Q: The target is a phosphate ABC transporter substrate-binding protein from a Gammaproteobacteria bacterium.

Target sequence: MKLAHLTFWSFLVLFSGKLWAEEFLVIVHPDSSIKEADADSIKRLYLGKTSQLLGVRLTPADLPEGNSVRDAFYEKVVDKDASQLKAYWAQLIFTGGGSPPTVQNSDQTMVQWVLAKQNSIGYVSSSANTSNVKVIYRGSQ

Starting nanobody, numbered sequentially: QVQLVESGGGLVQAGGSLRLSCAASGFTGEIYVTAWYRQAPGKEREWVAAIPGSTSYTKYADSVKGRFTISRDNAKNTVYLQMNSLKPEDTAVYYCYVFNDKFYWGQGTQVTVSA

Co-folded model of the target and the binder:
């Protein structure tokens, strides 16, 4: 007559995993003389404070509002959320200080637009096919 | 569905007048600003005039001050650009631009001023 009492210790395994960071690539035409640029110079161009990046005139384009890659780009590079950006552009449009970049509706249309226009700059998801364009900056949210 | 429709462009002799209209429909939010831009062939788009959504305080590019007047008719949801004393250098495609919670461009209307 022997009863063994097994105390069962439940081990709670805590999984700590990193959440995905939205990664993006800033791209230019493959024939551009620009090889690399920092976030501050890209910021100045995207805010319309200059029309040039490293002495090269570039036309910027944006992904649409609500796009997560756009949100990551503007948070990392420009340090403005959607409402701050809207207020910035409303004031500039009213005073004639500039207009926001035009919109390309997807990573694919952004890449195609950059390929078609030698003096252009855009950004796309890190998962986009950028084999035919030049990557000058990599970032994440 | 949001639409911006420009009209009133055409061919006019120097010293003449045109009135451009920008009719806005389908907006669900407050319009912060309406502006006119223009683009001549081979040139960058240039700002011309602006009016806020809620007031009559207007602004103009120096090249058009005293000749152009921007105005708004809230009942028709339409912004106008009255262009007087037109010059050949005013020749361009004129674009309406509306900013509210997003930005919207019209398709443009051609203005041609002959000498």

A: All structures and outcomes here come from computed predictions of the interface, not from binding measurements.

Q: What does the swap K102R do in the binder's CDR3?

A: Predicted affinity is higher, making this the incumbent, the design to beat. Lysine and arginine both only graze target E65, but binder D101 gains a salt bridge to target K86, so the benefit may be indirect.

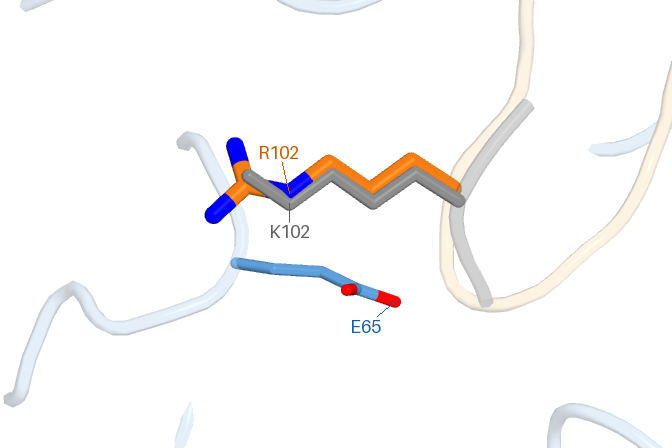
K102R beside target E65, with the old side chain gray, the new one orange and target residues blue. In every panel, a dashed line is a polar contact in that particular model; the description keeps to bonds found in a majority of the models.

Q: What about A35M+F99E, in CDR1 and CDR3?

A: Predicted affinity is much lower, and the model cannot place the binder reliably. Binder A35 only brushes target I93, while F99 rests against target K86, W89, A90 and I93. Putting a charge on that largely hydrophobic patch is a plausible cause, though methionine could also crowd the interface.

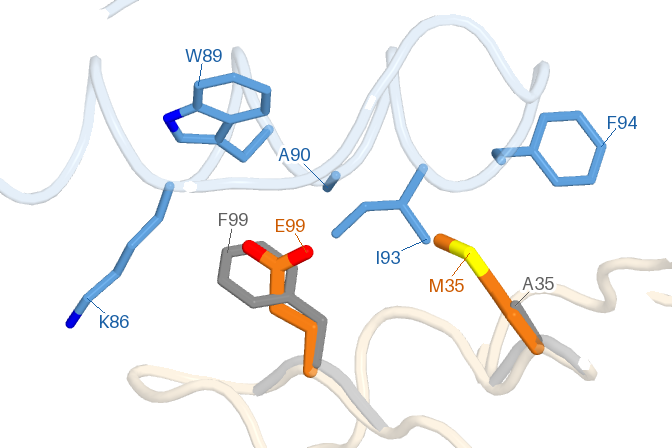
A35M+F99E overlaid on the earlier pose, with target K86, W89, A90, I93 and F94.

Q: How does P52F+Y57D fare in CDR2?

A: This step gives much higher predicted affinity and becomes the incumbent. Binder P52 touches target F94, whereas the larger phenylalanine reaches A90 too. Binder Y57 only skims F94 in the previous incumbent, and D57 lies against it. Fuller enclosure of F94 may be the benefit, but neither swap can be credited alone.

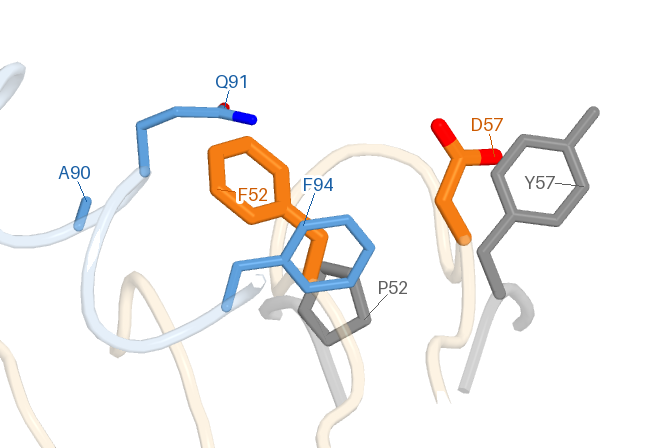
P52F+Y57D with target A90, Q91 and F94.

Q: And A50I, also in CDR2?

A: Predicted affinity is far lower, with no dependable pose. The binder's alanine already meets target F94, so a branched side chain probably takes up room that the ring needs. A50 stays.

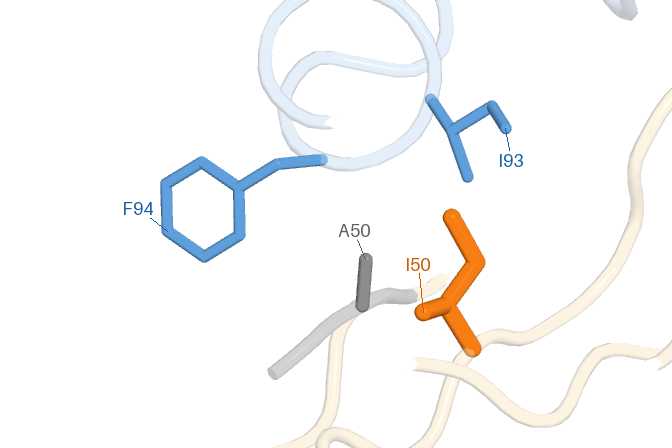
A50I with target I93 and F94.

Q: What happens with K59M?

A: It leaves predicted affinity much lower and the binding arrangement uncertain. Binder K59 in CDR2 lies against target F94. Methionine could seemingly do the same, so that contact does not explain the loss.

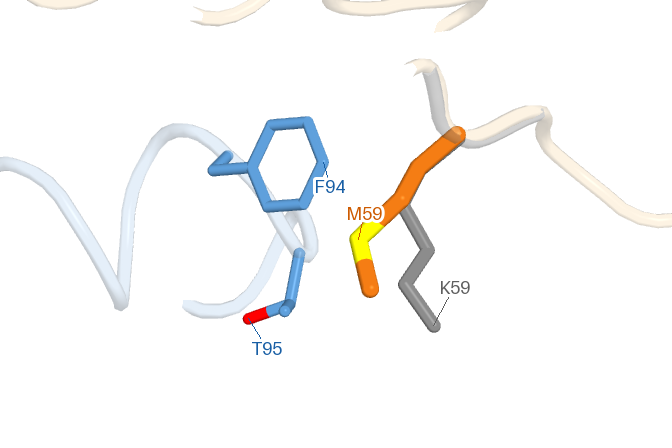
K59M overlaid on the earlier pose, with target F94 and T95.

Q: What does V33L do in CDR1?

A: The result is much lower predicted affinity. Like valine, leucine touches target A90, I93 and F94, but the surrounding contacts shift. Binder Y37 gains target I93 and S99, and binder Y97 gains P100. Meanwhile binder F99 loses W89 and I93, and F103 loses P100. The extra bulk seems to unseat these CDR3 rings.

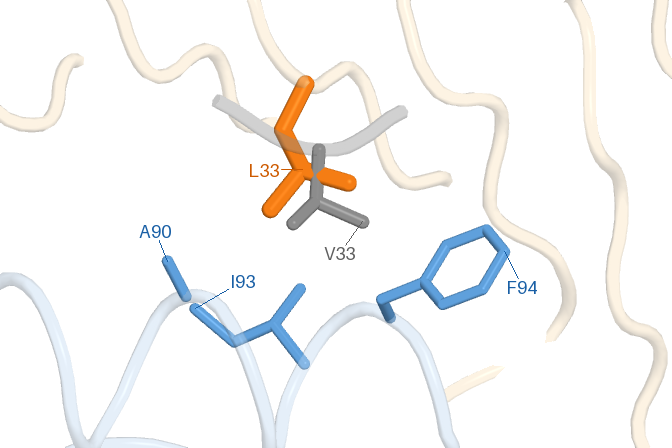
V33L with target A90, I93 and F94.

Q: How about F99S+D101S in CDR3?

A: Predicted affinity ends up far lower, and no reliable complex emerges. In the incumbent, binder D101 sits near the like-charged target E65, so serine could ease repulsion. But binder F99 covers target K86, W89, A90, I93 and P100, which serine is too small to span. That loss may dominate, though the swaps are not separated.

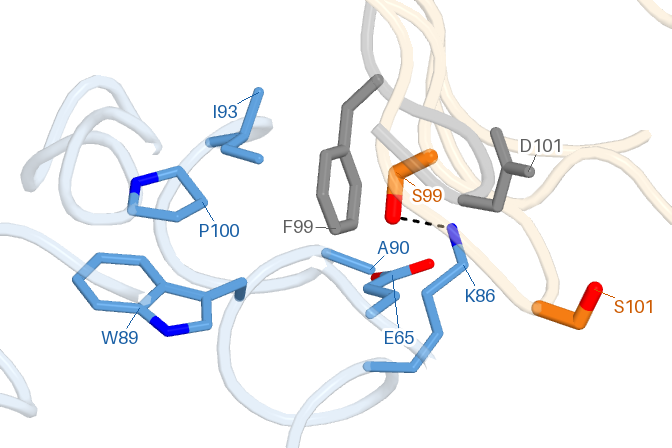
F99S+D101S with target E65, K86, W89, A90, I93 and P100.

Q: And F99R+F103Y in the same loop?

A: This pair has much lower predicted affinity, without a trustworthy pose. Binder F103 lies along target P100, P101 and T102, and tyrosine keeps that ring. Arginine replaces the ring facing target W89 and I93 with a flexible, charged chain, making it the likelier cause.

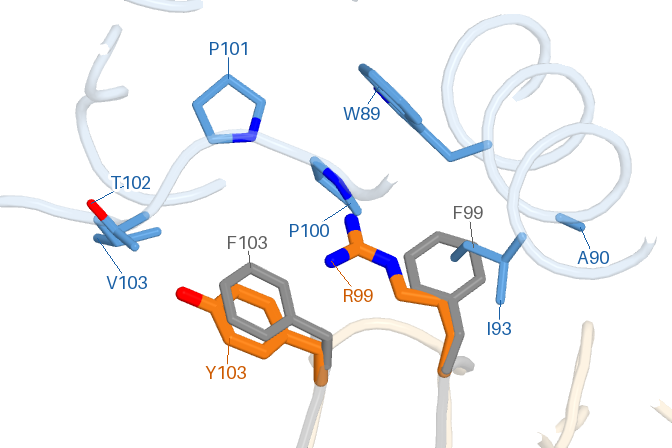
F99R+F103Y overlaid on the earlier pose, with target W89, A90, I93 and P100 through V103.

Q: What comes of F99Y?

A: Predicted affinity is higher, and the swap joins the incumbent. Tyrosine keeps phenylalanine's contacts with target K86, W89, A90, I93 and P100. Binder R102 now also touches target V103 and hydrogen-bonds to N105. The new hydroxyl has no evident partner, so the gain may come from how CDR3 settles.

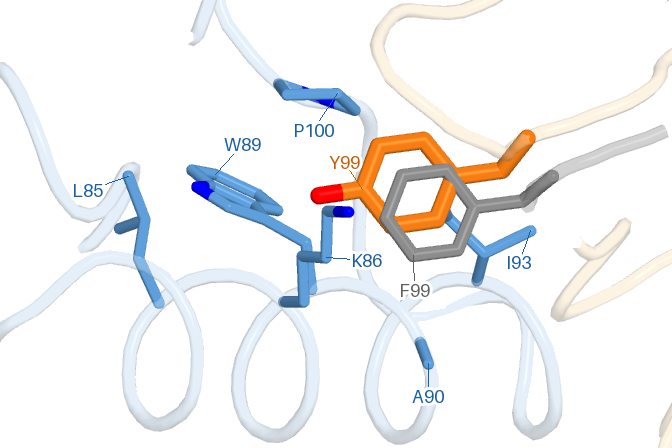
F99Y with target L85, K86, W89, A90, I93 and P100.

Q: How does V33I fare?

A: Predicted affinity is much lower, and the binder's placement becomes doubtful. Binder V33 nestles among target A90, I93 and F94. Isoleucine, like leucine, adds just one carbon, which suggests that valine already fills the space.

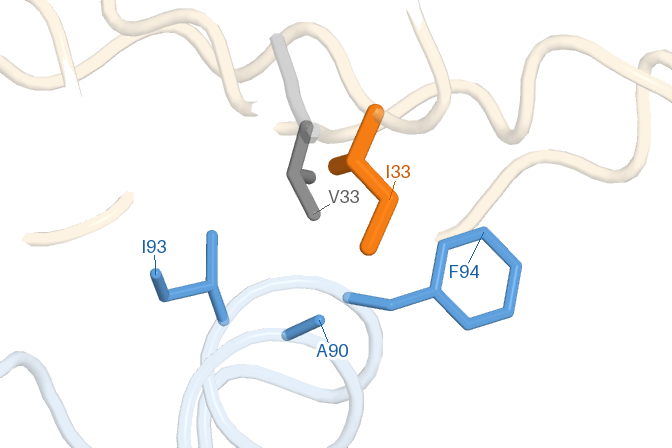
V33I with target A90, I93 and F94.

Q: What about Y97R, at the base of CDR3?

A: It brings far lower predicted affinity and no convincing pose. Binder Y97 leans on target I93 and hydrogen-bonds to target S99. Arginine can donate hydrogen bonds, but probably cannot reproduce that geometry and brings charge near a hydrophobic side chain.

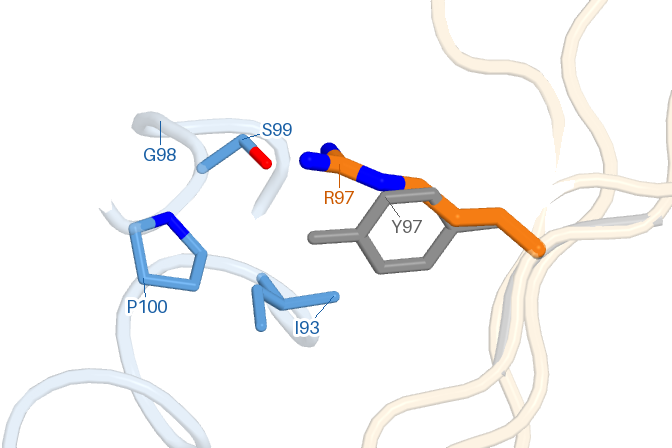
Y97R overlaid on the earlier pose, with target I93, G98, S99 and P100.

Q: What do A50M+F52K do in CDR2?

A: Together they make predicted affinity much lower, with the pose unresolved. Binder A50 touches target F94, and F52 covers A90, Q91 and F94. Methionine may crowd the site, as suspected for isoleucine, while lysine gives up the aromatic surface. Either could be responsible.

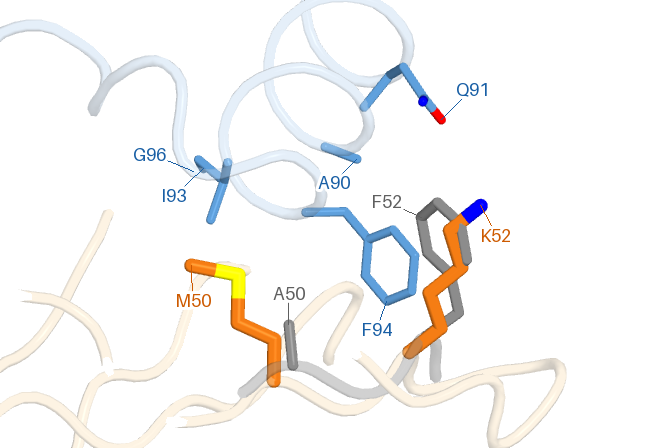
A50M+F52K with target A90, Q91, I93, F94 and G96.

Q: And Y97F?

A: Predicted affinity is far lower. The binder's ring still meets target I93 and adds P100, but the hydrogen bond to target S99 disappears. Binder D101 gains a salt bridge to K86, while binder W47, Y99 and R102 lose contact with target F94, P100 and V103, respectively. The hydroxyl appears to help position the wider interface.

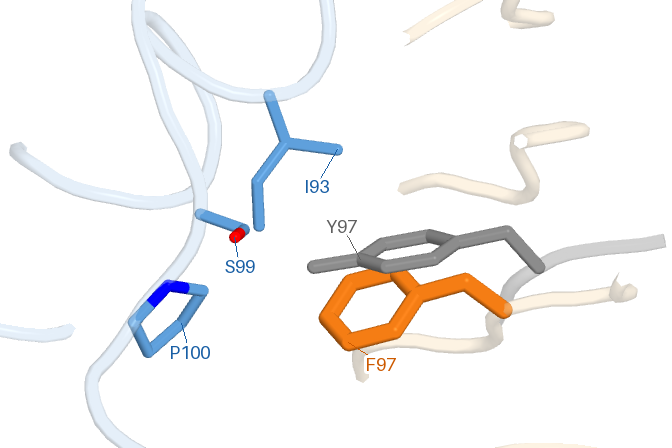
Y97F with target I93, S99 and P100.

Q: What does Y99R do?

A: On its own, this swap yields much lower predicted affinity and no credible pose. Binder Y99 spreads over target K86, W89, A90, I93 and P100. Arginine probably fits that surface poorly and may repel K86. Together with the earlier steps, this points to a need for an aromatic ring.

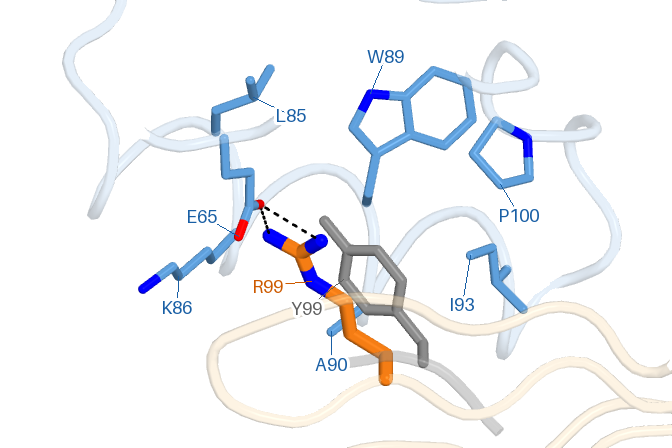
Y99R with target E65, L85, K86, W89, A90, I93 and P100.

Q: How about N100A in CDR3?

A: Predicted affinity is higher, so this becomes the incumbent. Binder N100 scarcely reaches target K86, whereas A100 hydrogen-bonds to it through the backbone. The smaller side chain may let the loop adopt a more suitable position.

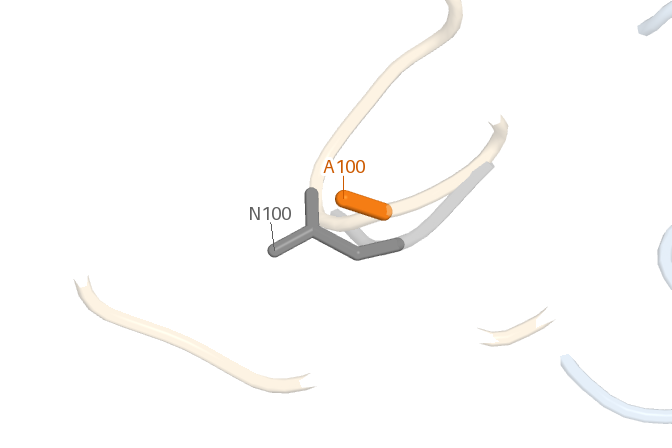
N100A, with no target residue near enough to be drawn.

Q: Which design is best overall?

A: It is the one carrying P52F+Y57D+F99Y+N100A+K102R, with much higher predicted affinity than the start and a confidently modelled interface.

Its sequence: QVQLVESGGGLVQAGGSLRLSCAASGFTGEIYVTAWYRQAPGKEREWVAAIFGSTSDTKYADSVKGRFTISRDNAKNTVYLQMNSLKPEDTAVYYCYVYADRFYWGQGTQVTVSA

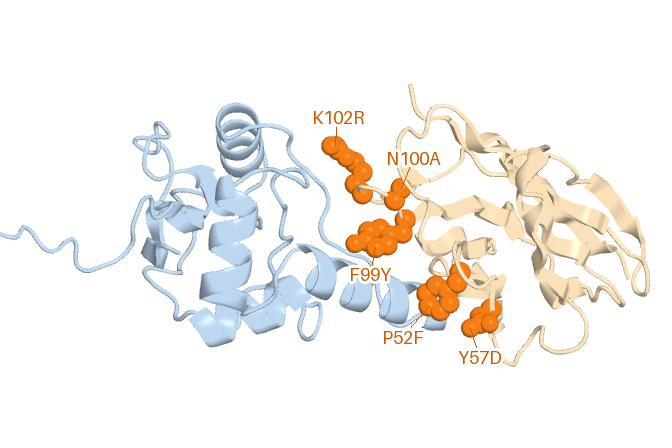
The final complex, with the target pale blue, the binder pale orange and side chains that differ from the start as orange spheres.

Q: What does this target want from a binder?

A: The predictions favor a close, largely hydrophobic fit around the target's helical A90, I93 and F94. That means small side chains at binder V33 and A50, the F52 and D57 pair against F94, and K59 retained. Framework W47, never swapped, also covers F94 and hydrogen-bonds to the backbone of target I93.

In CDR3, they favor an aromatic ring at 99, preferably tyrosine, over target W89 and I93, and tyrosine at 97 to hydrogen-bond with target S99. Alanine suits 100, where the backbone meets target K86. Arginine suits 102, reaching target V103 and N105, while binder F103 rests on P100 and T102.

The changes to avoid are extra bulk at binder 33 or 50, methionine at 59, loss of the hydroxyl at 97, and charged or small polar replacements for the rings at 97 and 99.